Mutating a nanobody against a bacterial TusA-family protein

The target is a sulfurtransferase TusA-family protein from bacteria, a relative of small proteins that carry sulfur between enzymes. The binder is a nanobody, which meets its target through three loops, CDR1, CDR2 and CDR3. Residues are numbered sequentially along each chain, not by an antibody scheme.

Target sequence: MDETPKQLDCRGMRCPRPIIELAKAARKEAPGTVLEVLADDLAFESDVQAWCETTRATLLELKPLDGGGWRARIRLAG

Starting nanobody sequence: QVQLQESGGGLVQAGGSLRLSCAASGSDASLHDVGWYRQAPGKQRELVAHSYDDSPPEYADSVKGRFTISRDNAKNTVYLQMNSLKPEDTAVYYCNAWILLRGGLVDEYWGQGTQVTVSS

Folding the sequences together gives this model.
Amino acid sequence: MDETPKQLDCRGMRCPRPIIELAKAARKEAPGTVLEVLADDLAFESDVQAWCETTRATLLELKPLDGGGWRARIRLAG
Amino acid sequence: QVQLQESGGGLVQAGGSLRLSCAASGSDASLHDVGWYRQAPGKQRELVAHSYDDSPPEYADSVKGRFTISRDNAKNTVYLQMNSLKPEDTAVYYCNAWILLRGGLVDEYWGQGTQVTVSS
Repeated sequence: MDETPKQLDCRGMRCPRPIIELAKAARKEAPGTVLEVLADDLAFESDVQAWCETTRATLLELKPLDGGGWRARIRLAG
Repeated sequence: QVQLQESGGGLVQAGGSLRLSCAASGSDASLHDVGWYRQAPGKQRELVAHSYDDSPPEYADSVKGRFTISRDNAKNTVYLQMNSLKPEDTAVYYCNAWILLRGGLVDEYWGQGTQVTVSS
């Protein structure tokens, strides 16, 4: 079973675009899929947490990146 | 709750111009990710132009230099200015938006489509 996360690079995008791209990608995937999102918008830390709470996805990781921004790993609701 | 209203389509001679509008109505709708698509008879729907708040718009190669997408955020409206129209631009034009709703939900909306017919 391939457990490599699918990656979305949203660096350079501003609110709300990283969350819109996450939602677009999430619609293409089966429940339980893990997505990895890179973003450097100032609101992303709070926006991704809200998105996960509302969609009932699991935020597995939210880690700062060297050079700024965040890496989020998200298990989609199923 | 959210509805997209398209207007501005019609019949125009080749070389002419039309301006399409896409207006969002509904509580708290904000147009952040809006695209214009078109579909000619017997063909697949194709992207024409795409607008984001935070970056330059994207255009299909077939319309670059002739079409311009713009937005009026105060009116929650996106426009497509179509200049130098050609018969091959004849299609139904659709507005598409991805809208961030209260509570962090994101959803996709389509307009009903507006016919553009370019006569030679």

The structures here are models, and whether each mutation strengthens or weakens binding is a computed prediction that no experiment has checked.

The site on the target is mostly helical, with Pro16 in a loop at its edge. It mixes greasy residues (Ile19, Ile20, Ala23, Ala50, Trp51) with basic ones (Arg17, Lys24, Arg27) and a few acids (Glu21, Asp47, Glu53). In the starting model, the binder's Asp33 pairs with Lys24, Asp54 with Arg17 and Asp107 with Arg27. Its Trp98 and Val106 lie against the greasy helix surface, and His32 and Leu100 rest on Pro16. Each mutant below is built from the working design, which is replaced only when a mutant is predicted to bind better.

1. The first mutant puts leucine in place of Asp33 (CDR1), aspartate in place of Ser55 (CDR2) and tyrosine in place of Leu105 (CDR3). Asp33 forms a salt bridge with the target's Lys24 and touches Ile20, though it sits near the like-charged Glu21. Ser55 hydrogen-bonds to Arg17, and Leu105 rests on Thr54. For this variant, we'd expect binding to be weaker than the working design's, so the starting design stays. The model gives no reliable placement for the new side chains. Leucine cannot pair with Lys24, which may contribute, but the three mutations can't be separated.

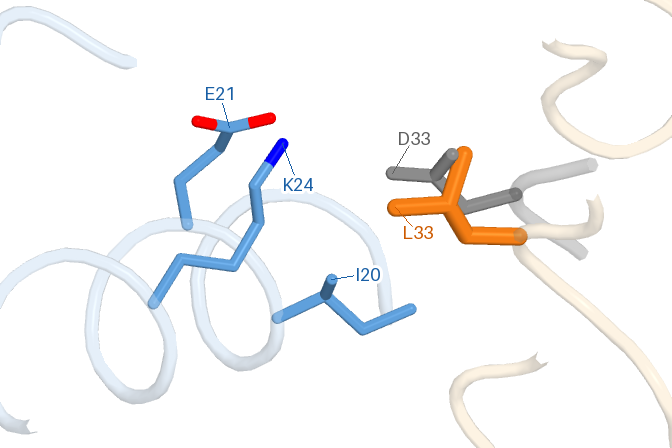
Leucine in place of Asp33 (old side chain gray, new one orange), near the target's Ile20, Glu21 and Lys24 (blue). Throughout, dashed lines are the polar contacts of just the one model drawn; some don't hold up in repeat predictions, and the text doesn't count them.

2. The next mutant has glutamine in place of Trp98 (CDR3). The tryptophan covers Ile20 and lies along the side chains of Lys24 and Arg27. The sequence containing glutamine is predicted to bind the target much more loosely, and the working design is unchanged. The new pose is too uncertain to read contacts from. A likely reason is the loss of a broad aromatic surface, which the smaller, polar glutamine cannot replace.

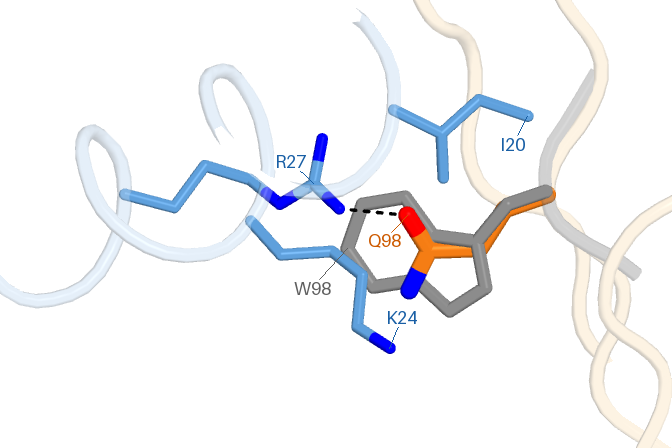
Glutamine in place of Trp98, near the target's Ile20, Lys24 and Arg27.

3. Here tyrosine takes the place of His50 (CDR2), a residue that only grazes Lys24. If the binder undergoes this mutation, its complex with the target is predicted to form about as readily, so the working design stays. Tyr50 also only grazes Lys24. Around it the modelled contacts shift: Asp33 and Asp53 now pair with Arg17, while Tyr52 loses its contact there. A position so lightly engaged probably has little influence on binding.

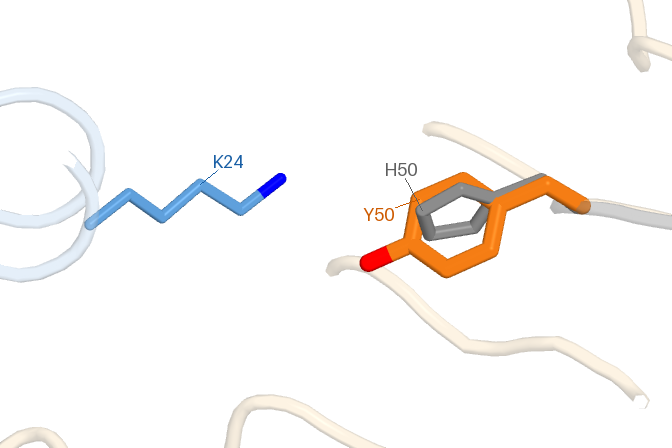
Tyrosine in place of His50, near the target's Lys24.

4. This mutant carries arginine in place of Asp33, leucine in place of Tyr52 and glutamate in place of Asp54. Asp33 pairs with Lys24, Tyr52 rests on Arg17, and Asp54 both pairs with Arg17 and hydrogen-bonds to the backbone of Arg14. For this variant, we'd expect binding to be far weaker than the working design's, which is kept. No dependable pose emerges. Arginine at 33 would put a positive charge beside Lys24 and Arg17, a plausible source of repulsion, though the other two mutations may share the blame.

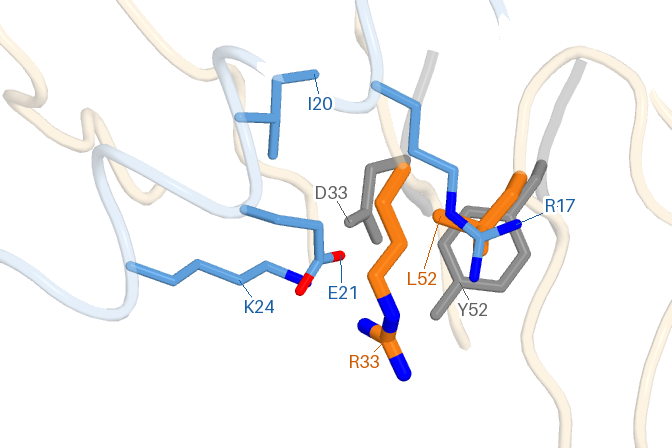
Arginine in place of Asp33 and leucine in place of Tyr52, near the target's Arg17, Ile20, Glu21 and Lys24.

5. Aspartate now replaces Tyr52, whose ring rests on Arg17. The sequence containing aspartate is predicted to bind the target with nearly unchanged tightness, and the working design stays. Asp52 itself hardly meets Arg17, despite the opposite charges. Asp33 and Asp53 pick up salt bridges with Arg17, while Asp54 loses its contacts with Arg14. These gains and losses may roughly cancel.

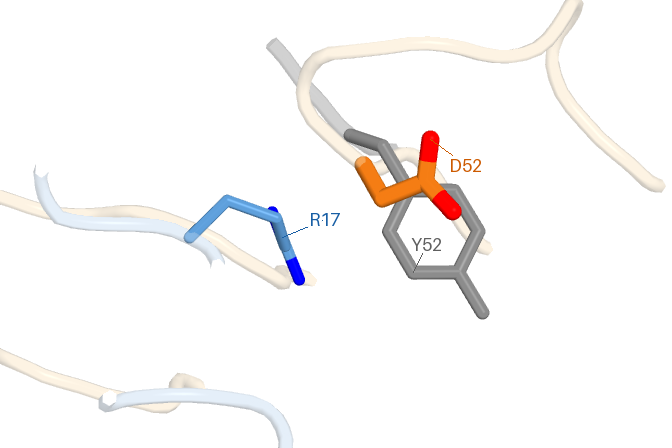
Aspartate in place of Tyr52, near the target's Arg17.

6. Methionine replaces Gly104 (CDR3). Glycine has no side chain to offer, and it only brushes Ile19, Trp51 and Thr54. If the binder undergoes this mutation, its complex with the target is predicted to form more readily, and the mutant becomes the working design. Met104 lies against Ile19, Asp47, Ala50 and Trp51. The likely gain is a long, nonpolar side chain covering a largely greasy patch that glycine leaves open.

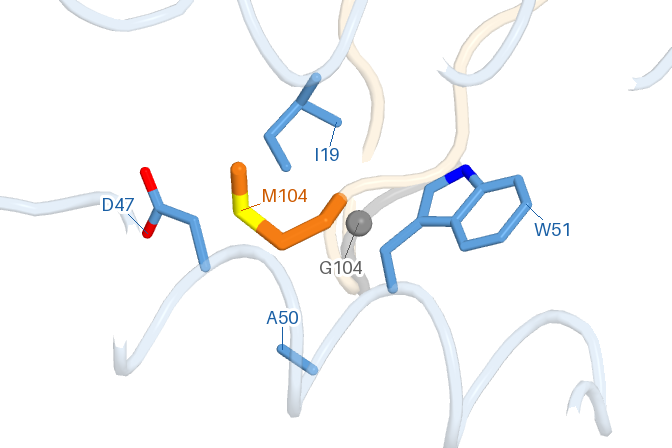
Methionine in place of Gly104, near the target's Ile19, Asp47, Ala50 and Trp51.

7. Valine replaces His32 (CDR1), which in the working design touches Pro16 and Ile20. For this variant, we'd expect binding to be weaker than the working design's, so histidine stays. Valine touches the same two residues, so the contacts alone don't explain the drop. Its smaller, non-aromatic side chain may simply cover them less well.

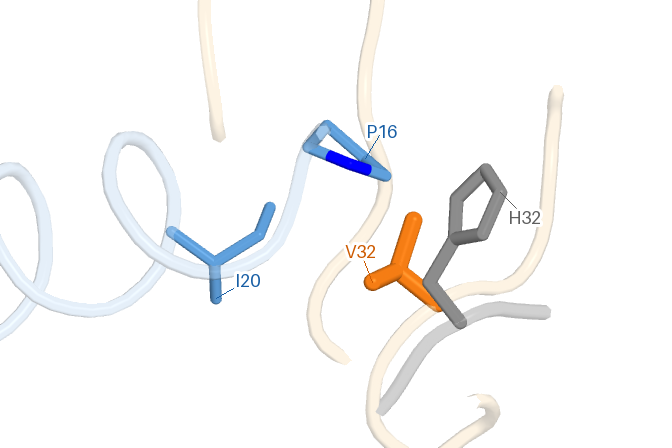
Valine in place of His32, near the target's Pro16 and Ile20.

8. Three mutations come together: proline in place of Asp28 (CDR1), methionine in place of Ser55 and arginine in place of Gly103 (CDR3). Asp28 has no steady contact, Ser55 hydrogen-bonds to Arg17, and the backbone of Gly103 hydrogen-bonds to Thr54. The sequence containing all three is predicted to bind the target more tightly, and it becomes the working design. Arg103 keeps the backbone bond and adds a salt bridge with Glu53, while Pro28 and Met55 touch nothing steadily. Asp33 and Asp53 now pair with Arg17, as Asp54 and Tyr52 let go of it. The new charge pair at Glu53 is a reasonable explanation, but the set was not taken apart.

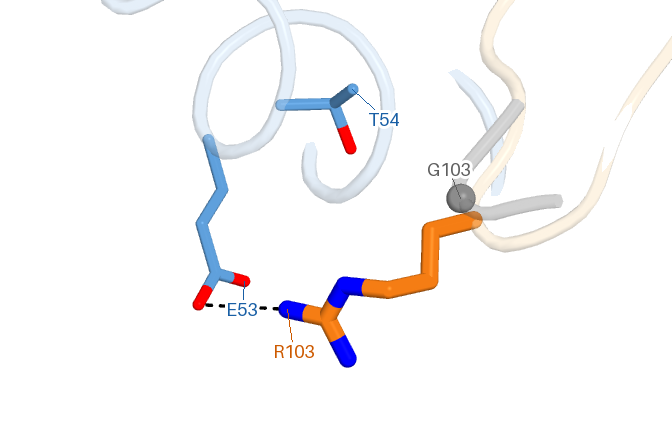
Arginine in place of Gly103, near the target's Glu53 and Thr54.

9. This mutant has phenylalanine in place of His32, glutamate in place of Asp33 and alanine in place of Arg103. His32 touches Pro16 and Ile20, Asp33 pairs with both Arg17 and Lys24, and Arg103 pairs with Glu53. If the binder undergoes these mutations, its complex with the target is predicted to form much less readily, and the working design stands. Phe32 gains contact with Arg17, but Glu33 pairs only with Lys24, and Ala103 keeps just the backbone bond to Thr54. Lost charge pairs probably matter, though no single mutation can be blamed.

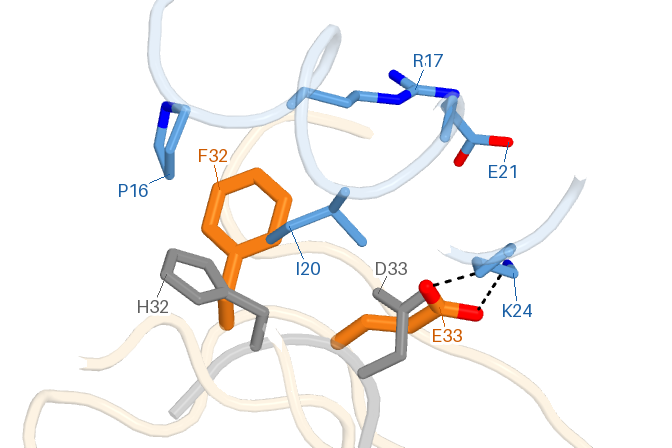
Phenylalanine in place of His32 and glutamate in place of Asp33, near the target's Pro16, Arg17, Ile20, Glu21 and Lys24.

10. Serine replaces Asp53 (CDR2), phenylalanine replaces Arg103 and glutamate replaces Asp107 (CDR3). The three original residues pair with Arg17, Glu53 and Arg27 respectively. For this variant, we'd expect binding to be weaker than the working design's, which is retained. Ser53 has no steady contact, Phe103 keeps only the backbone bond to Thr54, and Glu107 just grazes Arg27. Asp54 does recover a salt bridge with Arg17. The likely cost is the loss of three charge pairs, in unknown proportions.

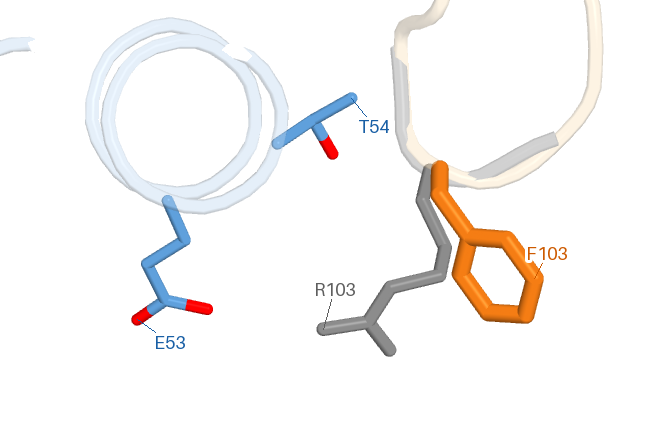
Phenylalanine in place of Arg103, near the target's Glu53 and Thr54.

11. Asparagine replaces Pro57 (CDR2), which has no steady contact with the target. The sequence containing asparagine is predicted to bind with about the same tightness, and the working design stays. Asn57 makes no steady contact either, which fits a position outside the interface.

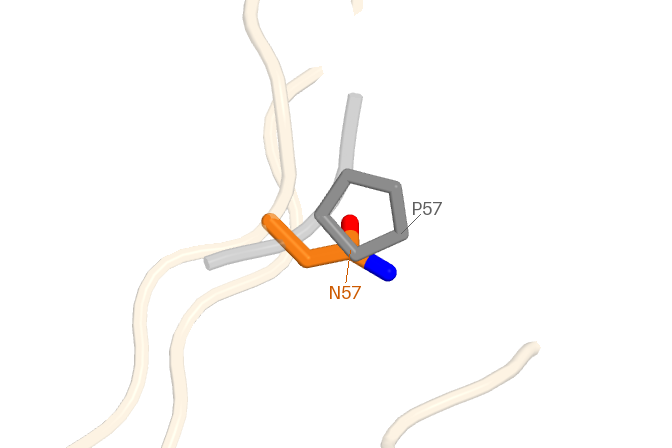
Asparagine in place of Pro57, with no target residue close enough to be drawn.

12. Methionine replaces both Trp98 and Arg103, and serine replaces Val106 (CDR3). Trp98 now covers Ala23, Lys24 and Arg27, Arg103 pairs with Glu53, and Val106 sits on Ile20 and Ala23. If the binder undergoes these mutations, its complex with the target is predicted to form far less readily, so none is adopted. The variant's pose can't be trusted in detail. Less aromatic and greasy surface, plus a missing charge, would fit the result without ranking the three.

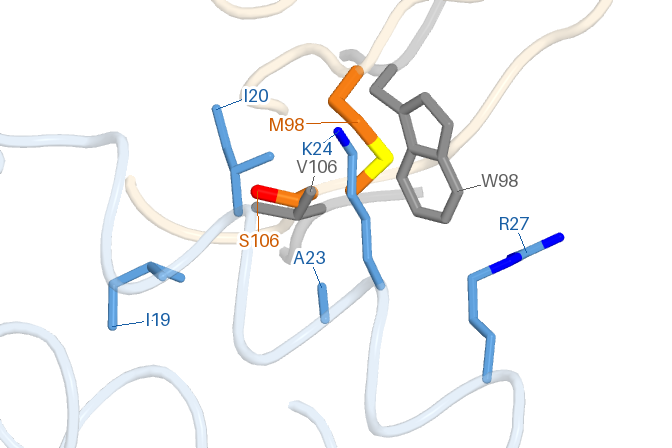
Methionine in place of Trp98 and serine in place of Val106, near the target's Ile19, Ile20, Ala23, Lys24 and Arg27.

13. Tyrosine replaces Arg103, phenylalanine replaces Met104 and leucine replaces Val106. Arg103 pairs with Glu53, Met104 covers Ile19, Asp47, Ala50 and Trp51, and Val106 sits on Ile20 and Ala23. For this variant, we'd expect binding to be much weaker than the working design's, which remains. Again the model offers no firm placement. Two of the swaps keep a greasy side chain, so the loss may reflect a poorer fit, the missing arginine charge, or both.

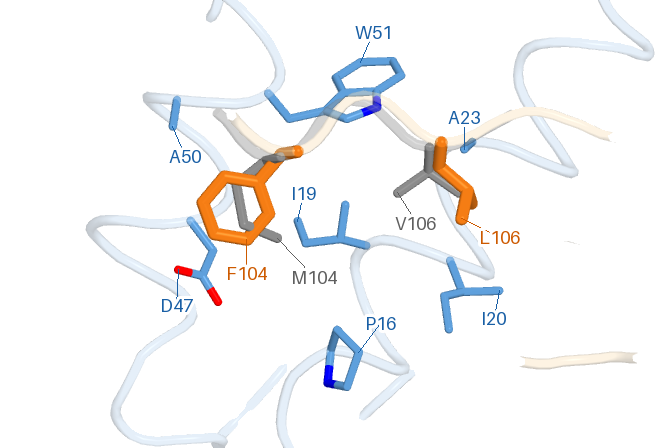
Phenylalanine in place of Met104 and leucine in place of Val106, near the target's Pro16, Ile19, Ile20, Ala23, Asp47, Ala50 and Trp51.

14. Isoleucine replaces Leu31 (CDR1), proline replaces Tyr52 and lysine replaces Leu105. In the working design, only Leu105 has a steady contact, with Thr54. The sequence containing the three mutations is predicted to bind the target more tightly, and it becomes the working design. Lys105 still rests on Thr54, Ile31 and Pro52 touch nothing steadily, and Asp33 keeps its salt bridges. The contacts don't explain the gain, and it can't be assigned to one mutation.

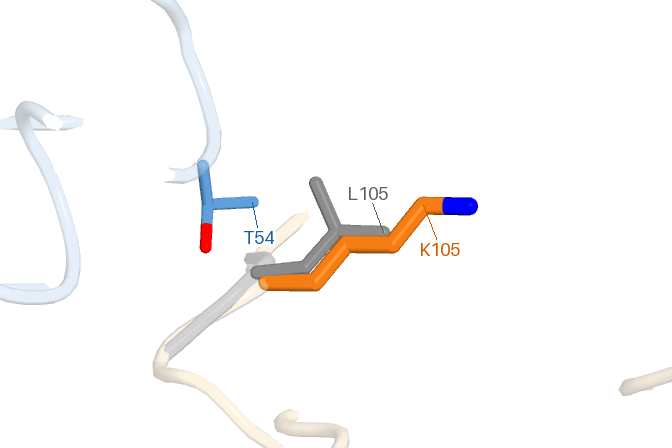
Lysine in place of Leu105, near the target's Thr54.

15. Serine replaces His32, tryptophan replaces Asp53 and serine replaces Asp107. His32 touches Pro16 and Ile20, Asp53 pairs with Arg17, and Asp107 pairs with Arg27. If the binder undergoes these mutations, its complex with the target is predicted to form much less readily, and the working design holds. Ser32 reaches only Ile20, Trp53 moves onto Pro16, and Ser107 has no steady contact. Asp33 also loses its bridge to Arg17. Removing two acids from a basic area is a likely contributor.

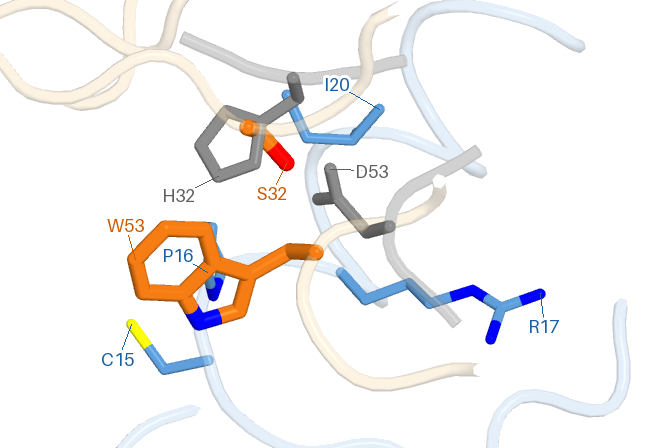
Serine in place of His32 and tryptophan in place of Asp53, near the target's Cys15, Pro16, Arg17 and Ile20.

16. Finally, tryptophan alone replaces Asp33, which pairs with Arg17 and Lys24 while sitting close to Glu21. For this variant, we'd expect binding to be far weaker than the working design's, which is unchanged. Trp33 does lie on Ile20 and Lys24, but the salt bridges from Asp53 to Arg17 and from Asp107 to Arg27 disappear too. Neutral tryptophan can't replace the charge pairing of aspartate, and the added contact apparently doesn't compensate.

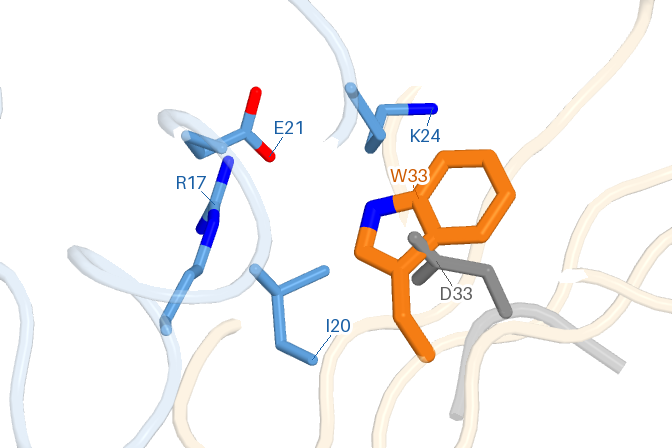
Tryptophan in place of Asp33, near the target's Arg17, Ile20, Glu21 and Lys24.

The best design overall is the mutant from paragraph 14, which also carries the mutations adopted in paragraphs 6 and 8. It is predicted to bind far more tightly than the starting nanobody, though its modelled interface is only moderately certain.

Final nanobody sequence: QVQLQESGGGLVQAGGSLRLSCAASGSPASIHDVGWYRQAPGKQRELVAHSPDDMPPEYADSVKGRFTISRDNAKNTVYLQMNSLKPEDTAVYYCNAWILLRRMKVDEYWGQGTQVTVSS

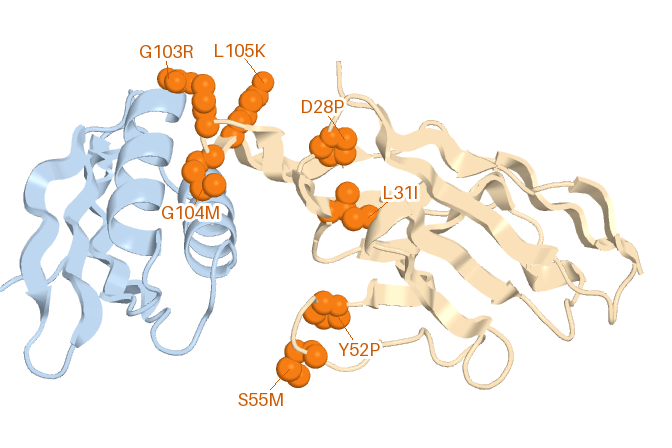
The whole final complex, with the target pale blue, the binder pale orange, and the side chains that differ from the start shown as orange spheres.

What this target wants from a binder, as far as the predictions go, is acid facing its basic residues and greasy bulk over its helices. At position 33 they favor aspartate, near Arg17 and Lys24: tryptophan alone is costly, and leucine, arginine and glutamate all appear in weaker mutants. Aspartates at 53 and 107 look useful opposite Arg17 and Arg27, though they were only changed in company.

Position 98 favors a broad aromatic side chain, since glutamine alone is very costly. Position 104 favors long, flexible methionine over glycine, while phenylalanine there was tried only within a weaker group. Valine at 106 is best left alone, with the same caution. At 32, histidine is preferred to valine. Arginine at 103 can pair with Glu53, and every mutant that removes it is predicted to be weaker, always alongside other changes.

Positions 50 and 57 tolerate the single changes tried, and 52 accepts aspartate in the starting design and proline within an improved group. The main things to avoid are giving up acids near Arg17, Lys24 and Arg27, and trimming the tryptophan at 98.